# An antibody Fv against a DUF4351 protein, swap by swap

We start with an antibody Fv modelled against a DUF4351 domain-containing protein from Pseudomonadaceae, its loops resting across a patch of helices and loops.

Here is the target: MAYISIIERQGIEQGIDQGRISTLQSTLQKLLQLKFGESAAEYEQRLLQAEEVDLTLWTERVLFAETIEAVFAGKA

And here is the starting design: VH: QVQLQQSGTELVMPGASVKMSCKASGYTSTNYYFHWVKQRPGQGLEWIGSIYPKTGKTSHNEKFKGKATLTVDESSSTAYMQLSSLTSEDSAVYFCSRSDKEKEVMDYWGQGTSVTVSS VL: DIVLTQSPAILSVSPGERVSFSCRASQNVLGMLHWYQQRTNESPRLIIKYDDILESGIPSRFSGSGSGTDFTLSINSVESEDIADYYCQQDAKKPYTFGGGTKLELK

Predicted structure:
Amino acid sequence: MAYISIIERQGIEQGIDQGRISTLQSTLQKLLQLKFGESAAEYEQRLLQAEEVDLTLWTERVLFAETIEAVFAGKA
Amino acid sequence: QVQLQQSGTELVMPGASVKMSCKASGYTSTNYYFHWVKQRPGQGLEWIGSIYPKTGKTSHNEKFKGKATLTVDESSSTAYMQLSSLTSEDSAVYFCSRSDKEKEVMDYWGQGTSVTVSS
Amino acid sequence: DIVLTQSPAILSVSPGERVSFSCRASQNVLGMLHWYQQRTNESPRLIIKYDDILESGIPSRFSGSGSGTDFTLSINSVESEDIADYYCQQDAKKPYTFGGGTKLELK
């Protein structure tokens, strides 16, 4: 095998990235639920569509936000 | 039209208390925080604290705990701040402002209430 | 407390010039850095919110940039009506804090 497939390498990287994003999504959903209760369900779709950078930002905000809306304030 | 109308200028003696008001109109004030901000002449801005009318919950900058008391009359859409044990360091303009529960940024401000503590 | 340090204290520029205001935070403000304009004897006016979003009704010559701890407010062509004090403010963590301000003067 003289060549490692570009498709194979891309598949491995996508799997790692998807795993990180999925973990961030589920962790953030749980944090929102624990802190804000059932209103967290309204944001489930937004978490599923978010980029990793936003998921990380929102996770940090959860510690200090007084409302669930404040977690998602600003950038859309 | 959103408006925050603050009460008029106060000239007070050291050691006294003063209570100022901020009346909201043009929006449903129960869903917005009221904030209070101090500005001494020629100096910057200091956040004093906030109150959420729907619950009456307050937050204070620790510096102003015991100095400033925040209340709200939801039926009149009016927030109040009382300053106690006044000294010359309390001479300032005091602004009220609002923040949206969803935005959390102070987007509208009152005209300010000037307080002068006589020496 | 998050300390916001604005520099310089005074900016003197000619009409039509580009100007930049600096704000440096002692901690990450988590995308919650706002800018206010205050003209003499007026209340503060929100101009930029959430690091770089222009507030409705504010002229497009104003812009914000930066993230985390380093922020810049820019006016790409200064007009006489822009003479004011400018403050950055964070509401990421209580107590909410303001920078010391930068005064804009025209030559």
């Amino acid at each position: 095998m003289a060549y490692i497939s570009i498709i194979e390498r891309q598949g491995i990287e996508q799997g790692i990235d998807q795993g990180r994003i999925s973990t961030l999504q589920s962790t953030l959903q749980k944090l929102l639920q624990l802190k804000f209760g059932e209103s967290a369900a309204e944001y489930e779709q937004r978490l599923l569509q978010a980029e990793e950078v936003d998921l990380t930002l929102w996770t940090e905000r959860v510690l200090f936000a007084e409302t669930i809306e404040a977690v998602f304030a600003g950038k859309a | 039209q959103v408006q925050l109308q603050q009460s008029g200028t106060e000239l007070v003696m050291p050691g006294a208390s003063v209570k100022m008001s901020c009346k909201a109109s043009g929006y449903t004030s129960t869903n917005y925080y009221f904030h209070w901000v101090k500005q001494r002449p020629g100096q910057g801005l200091e956040w004093i604290g906030s109150i959420y009318p729907k619950t009456g919950k307050t937050s204070h900058n620790e510096k102003f705990k015991g100095k400033a008391t925040l209340t709200v009359d939801e039926s009149s859409s009016t927030a109040y701040m009382q300053l106690s044990s006044l000294t010359s360091e309390d001479s300032a303009v005091y602004f009220c402002s609002r923040s949206d529960k969803e935005k959390e940024v102070m987007d509208y401000w009152g005209q300010g209430t000037s307080v002068t503590v006589s020496s | 407390d998050i300390v916001l340090t604005q520099s310089p204290a005074i900016l003197s520029v000619s009409p039509g010039e580009r100007v930049s205001f600096s704000c440096r935070a002692s901690q990450n403000v988590l995308g919650m850095l706002h800018w206010y304009q205050q003209r003499t004897n007026e209340s503060p006016r929100l101009i930029i919110k959430y690091d770089d979003i222009l507030e409705s009704g504010i002229p497009s010559r104003f812009s914000g940039s930066g993230s985390g701890t380093d922020f810049t407010l820019s006016i790409n062509s200064v007009e006489s009506e822009d003479i004011a004090d400018y403050y950055c403010q964070q509401d990421a963590k209580k107590p909410y804090t303001f920078g010391g301000g930068t005064k804009l003067e025209l030559k």

HC and LC mark the binder's heavy and light chains, each numbered sequentially, and residues without either label belong to the target. LC L30 lies against helical E60, R61 and F64, with a backbone hydrogen bond to R61. LC M32 also leans on R61, and LC K93 on F64. LC Y50 covers A73 and G74, and LC I53 meets G74. Salt bridges join LC D52 to K75 and LC K94 to E66. From CDR-H3, HC K101 makes a backbone hydrogen bond to T67, HC E104 rests on A70, and HC E102 sits against another acid, E69.

Every contact and outcome here is computed from predicted structures of the interface, and none is measured. We compare each design with the incumbent, the best so far.

## HC S59N and LC L30D

Predicted affinity following HC S59N and LC L30D turns out far lower. HC S59 only grazes E66, whereas LC L30 lies along the target helix. The variant has no reliable pose, so we can only infer that a charged aspartate near E60 is a poor substitute for leucine.

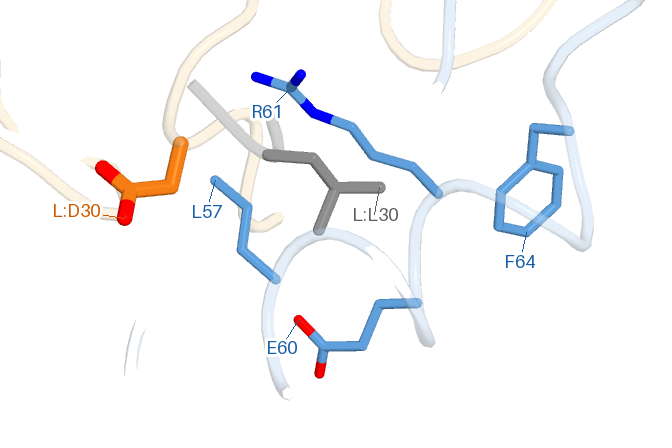
LC L30D, laid onto the earlier pose, has the old side chain in gray, the new in orange, and target L57, E60, R61 and F64 in blue. Here and below, any dashes link polar atoms that lie close in one sampled model; the discussion ignores those that don't recur across predictions.

## LC G31A and LC I53W

Against the target, the variant with LC G31A and LC I53W is predicted to perform far worse than the incumbent. LC G31 skims L57 and R61, and LC I53 rests on G74. Both swaps add bulk, so crowding is possible, but this design cannot be placed with enough confidence to tell.

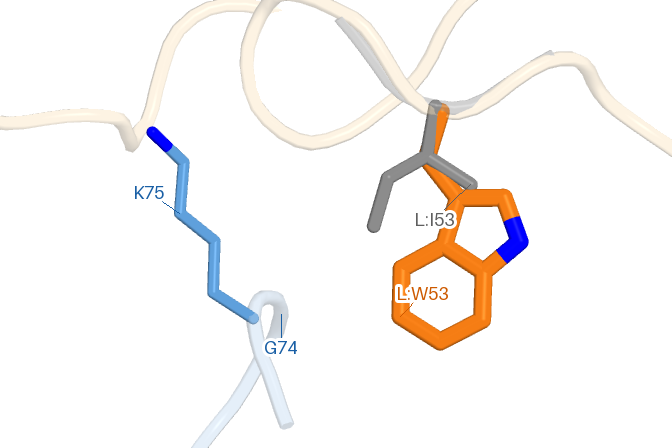
LC I53W is laid onto the earlier pose beside target G74 and K75.

## HC E104Q and LC K94N

As a result of HC E104Q and LC K94N, predicted affinity increases greatly. HC Q104 keeps A70 and also reaches A73, while LC N94 trades the salt bridge with E66 for a hydrogen bond. HC S59 and LC Y96 now hydrogen-bond to E66 too, and HC K101 forms a salt bridge with E69, although HC E102 stops packing against E69 and LC I53 against G74.

Shedding an acid near an acidic loop and surrounding E66 with hydrogen bonds may both help, but we cannot divide the credit. Both swaps go forward in the new incumbent.

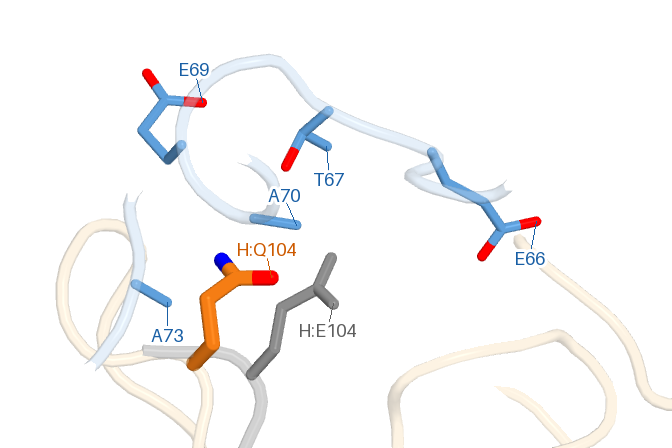
HC E104Q appears with target E66, T67, E69, A70 and A73.

## LC N94K and LC Y96H

The predicted binding outcome for LC N94K and LC Y96H, compared with the incumbent, is a loss. The lysine restores its salt bridge with E66, but the histidine gives up the tyrosine's hydrogen bond and finds no lasting partner. A recovered salt bridge does not guarantee a better interface.

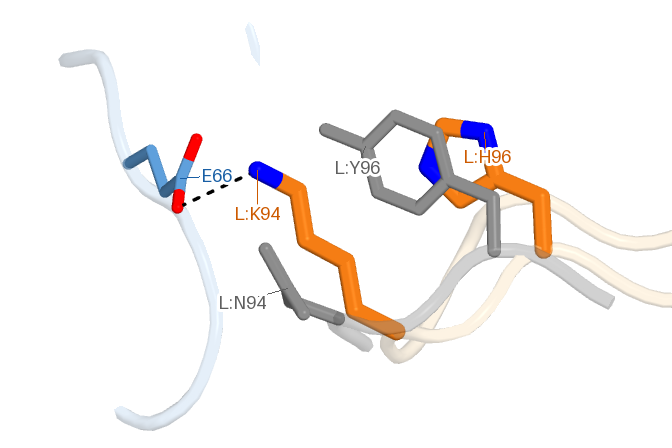
LC N94K and LC Y96H are shown with target E66.

## HC Y33N and HC S59G

Computed affinity following HC Y33N and HC S59G turns out much lower. The tyrosine's light touch on T67 disappears, and glycine has no hydroxyl to offer E66. LC Y96 also loses its hydrogen bond there, though LC N94 gains some packing. The thinner network around E66 is a plausible cause, as is the missing aromatic ring.

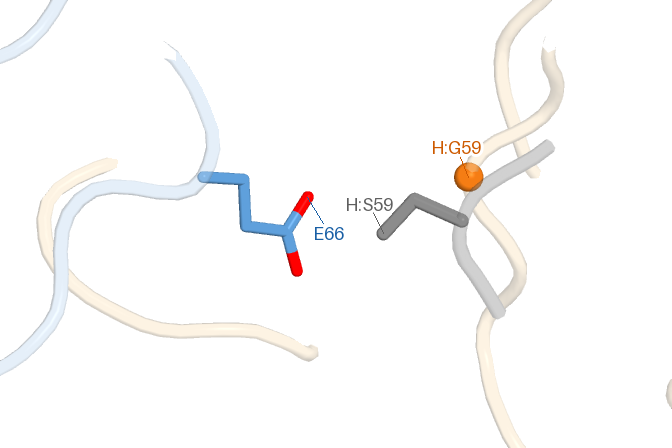
HC S59G is shown with target E66.

## LC G31Q and LC M32Q

The design with LC G31Q and LC M32Q is predicted to perform on par with the incumbent. LC Q31 reaches L57, where glycine merely brushes R61. LC Q32 lies against R61 as methionine does and adds a hydrogen bond, while LC Y96 loses its bond to E66. So there is room for a side chain at LC 31, at least in this pairing, but neither swap is kept.

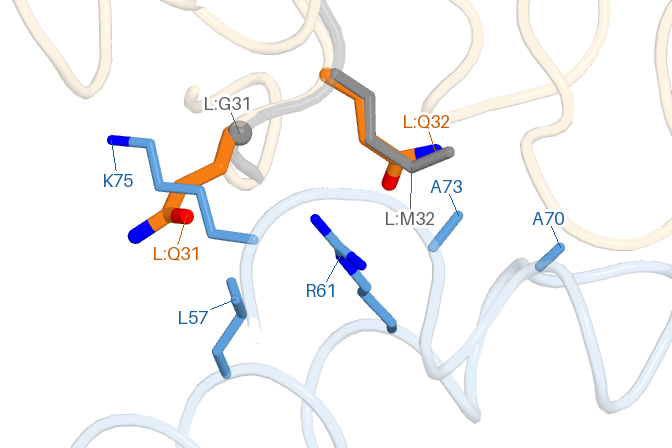
LC G31Q and LC M32Q appear with target L57, R61, A70, A73 and K75.

## HC Y33H and LC Y50V

With HC Y33H and LC Y50V, modelled affinity decreases sharply. The histidine grazes T67 just as tyrosine does. The valine keeps G74 but meets K75 in place of A73. A small branched side chain may be a poor stand-in for a broad ring, though the HC swap could contribute.

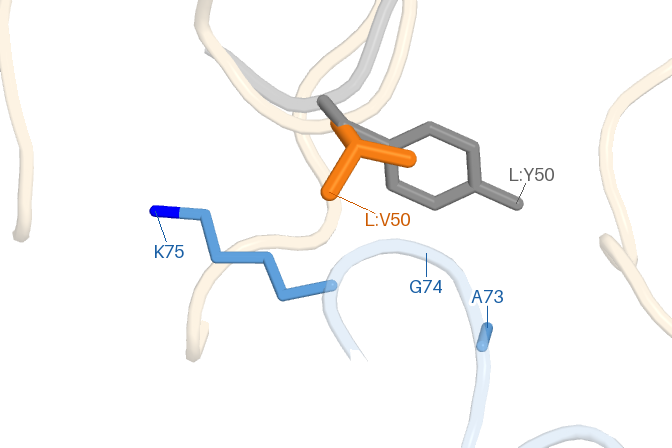
LC Y50V is shown with target A73, G74 and K75.

## HC E102G and LC N94D

For HC E102G and LC N94D, the computed binding outcome against the incumbent is a loss. Glycine removes the acid beside E69, but aspartate puts one beside E66, replacing a hydrogen bond with likely repulsion. HC Q104 lets go of A73 and LC Y96 loses its bond to E66. A new salt bridge from HC K103 to E66 apparently does not make up for this.

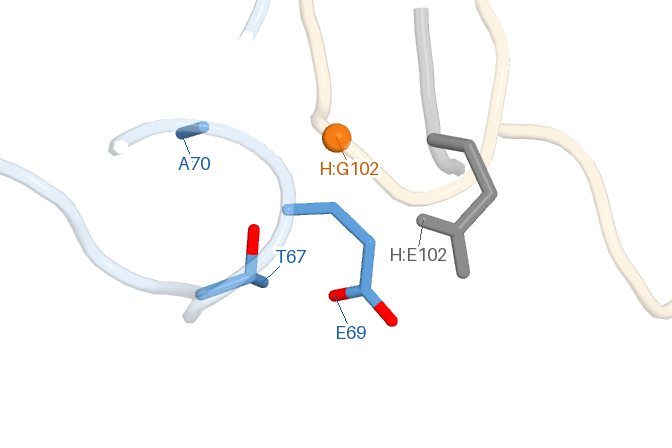
HC E102G appears with target T67, E69 and A70, the old binder laid onto the new pose.

## HC S99M and LC A92V

Predicted affinity following HC S99M and LC A92V turns out higher. Their own contacts do not explain it: HC 99 has no lasting target contact before or after, and LC 92 only brushes F64 either way.

Elsewhere, LC L30 settles back against F64, LC M32 reaches A73, and the charge of HC E102 is no longer close to E69. Meanwhile LC Y50 loses A73 and LC Y96 its bond to E66. The larger hydrophobic side chains may act indirectly, by adjusting the loops. This design becomes the incumbent, with both swaps carried forward.

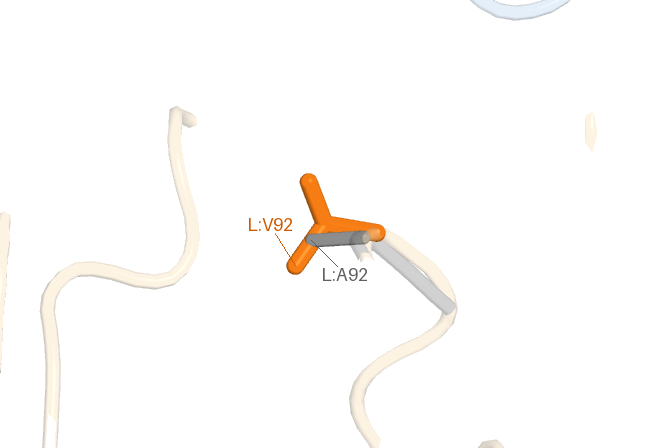
LC A92V is shown with no target residue near enough to draw.

## HC K101Y and LC Y50T

The variant with HC K101Y and LC Y50T is expected to perform far worse than the incumbent. HC Y101 still lies against E69 but cannot form the salt bridge. LC T50 keeps G74, while LC I53 loses the hold it has on K75 in the incumbent. The lost charge pair and the lost ring are both reasonable suspects.

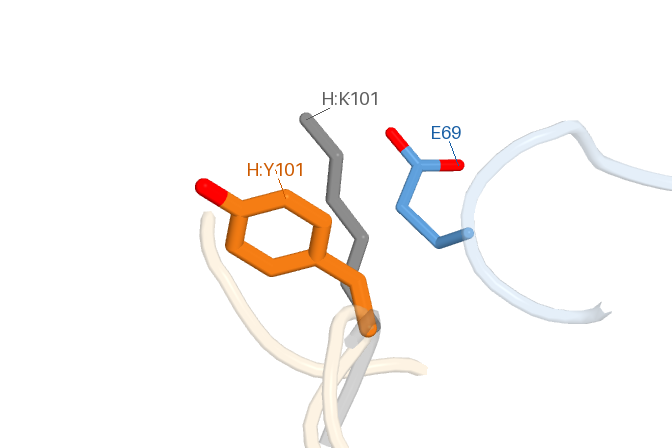
HC K101Y is shown with target E69.

## HC S59K and LC L30I

As a result of HC S59K and LC L30I, predicted affinity decreases steeply. In the incumbent, the serine hydrogen-bonds to E66 and the leucine fits against L57, E60, R61 and F64. No trustworthy pose emerges for the variant. Lysine may be too long despite its complementary charge, or isoleucine may branch too near the backbone.

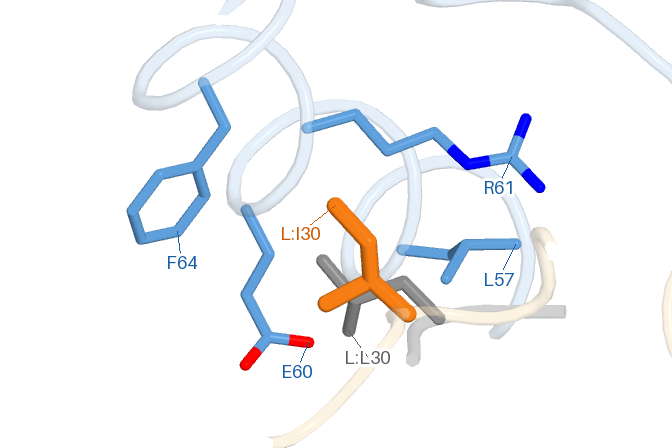
LC L30I appears with target L57, E60, R61 and F64.

## LC G31E and LC Y50S

The modelled binding outcome for LC G31E and LC Y50S, set against the incumbent, is a large loss. The glycine skims R61 and the tyrosine covers G74, but where their replacements sit is uncertain. Shrinking LC Y50 again accompanies a steep fall, though again alongside another swap.

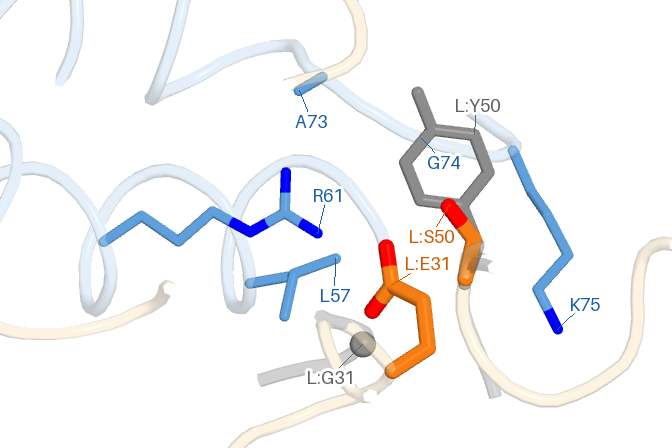
LC G31E and LC Y50S are laid onto the earlier pose with target L57, R61, A73, G74 and K75.

## HC K103D and LC N94A

Computed affinity following HC K103D and LC N94A turns out lower. HC 103 only grazes A73 either way, while alanine forfeits the asparagine's hydrogen bond to E66. LC Y96 regains its bond there and LC Y50 replaces LC M32 on A73, but HC E102 again brings its charge near E69. The missing amide and the added negative charge could each matter.

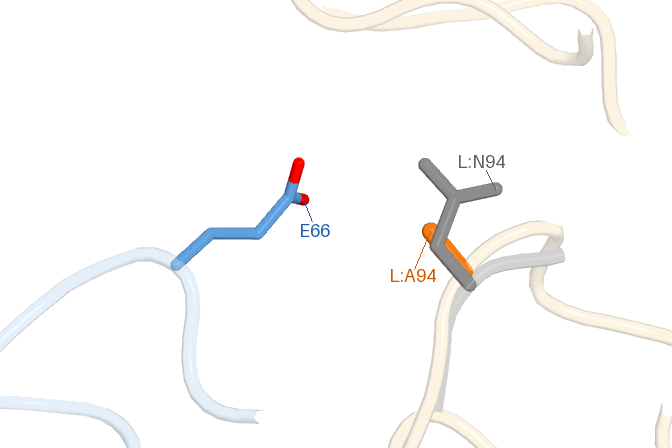
LC N94A is shown with target E66.

## LC G31F and LC Y96K

Against the target, the design with LC G31F and LC Y96K is predicted to perform far worse than the incumbent. The original residues make only glancing contact, with R61 and E66 respectively, and the variant has no dependable pose. Contacts therefore tell us little, and the swaps may instead disturb the binder's own loops.

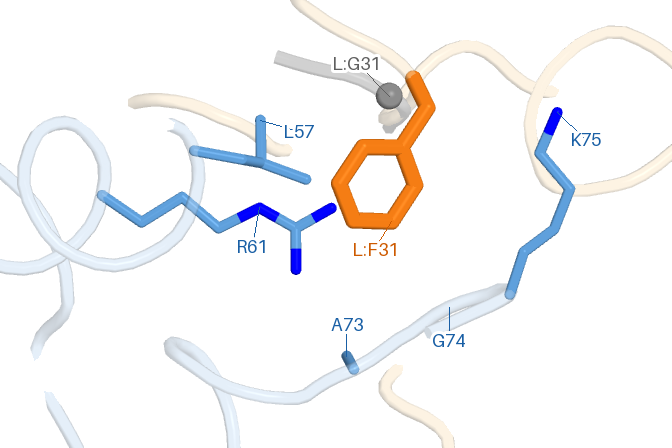
LC G31F is laid onto the earlier pose with target L57, R61, A73, G74 and K75.

## LC L30Y and LC Y96R

With LC L30Y and LC Y96R, modelled affinity decreases greatly. LC Y30 keeps the leucine's partners and its backbone hydrogen bond, and LC R96 only brushes E66, like the tyrosine before it. The charge of HC E102 moves near E69 again, but the contacts hardly explain so large a fall.

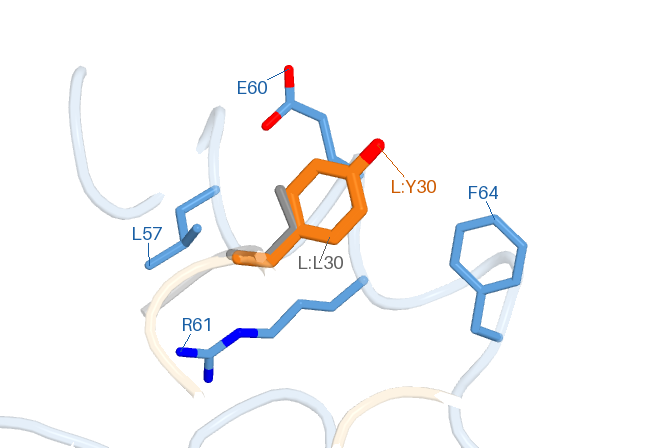
LC L30Y appears with target L57, E60, R61 and F64.

## HC S99M, HC E104Q, LC A92V and LC K94N together

The best design overall carries HC S99M, HC E104Q, LC A92V and LC K94N. It is predicted to bind far better than the start, with moderate confidence in the modelled interface.

Here is its sequence: VH: QVQLQQSGTELVMPGASVKMSCKASGYTSTNYYFHWVKQRPGQGLEWIGSIYPKTGKTSHNEKFKGKATLTVDESSSTAYMQLSSLTSEDSAVYFCSRMDKEKQVMDYWGQGTSVTVSS VL: DIVLTQSPAILSVSPGERVSFSCRASQNVLGMLHWYQQRTNESPRLIIKYDDILESGIPSRFSGSGSGTDFTLSINSVESEDIADYYCQQDVKNPYTFGGGTKLELK

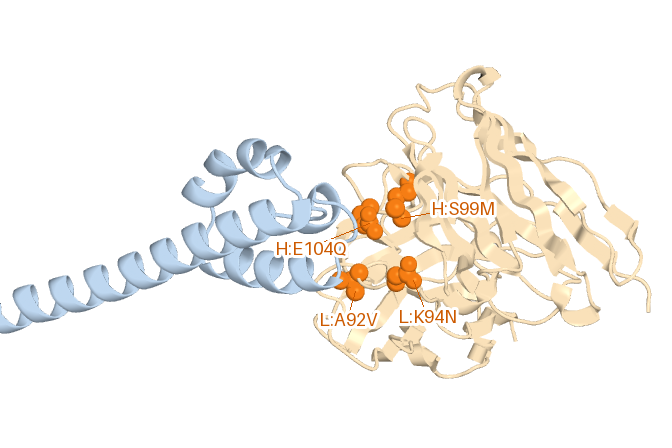
The whole final complex has the target in pale blue, the binder in pale orange, and side chains that differ from the start as orange spheres.

So what does this target want? Since the swaps come in pairs, each preference is an inference. On the helical patch of L57, E60, R61 and F64, the predictions favor leucine at LC 30, supported by the long side chains of LC M32 and LC K93. Around G74 and K75, they favor keeping the ring of LC Y50, alongside hydrophobic LC I53 and the salt bridge from LC D52.

Along the acidic stretch, they favor small, neutral hydrogen-bond donors for E66, namely HC S59 and LC N94, with lysine at HC 101 for E69 and neutral glutamine at HC 104 over A70. Hydrophobic HC M99 and LC V92 seem to help together while making little direct contact.

The predictions argue against adding acids near E66, stripping away the donors at HC 59 and LC 94, shrinking LC Y50, or replacing LC L30, even with isoleucine. They also caution against adding positive charge simply because E66 is nearby: every design that introduces lysine or arginine at HC 59, LC 94 or LC 96 is predicted to bind less well.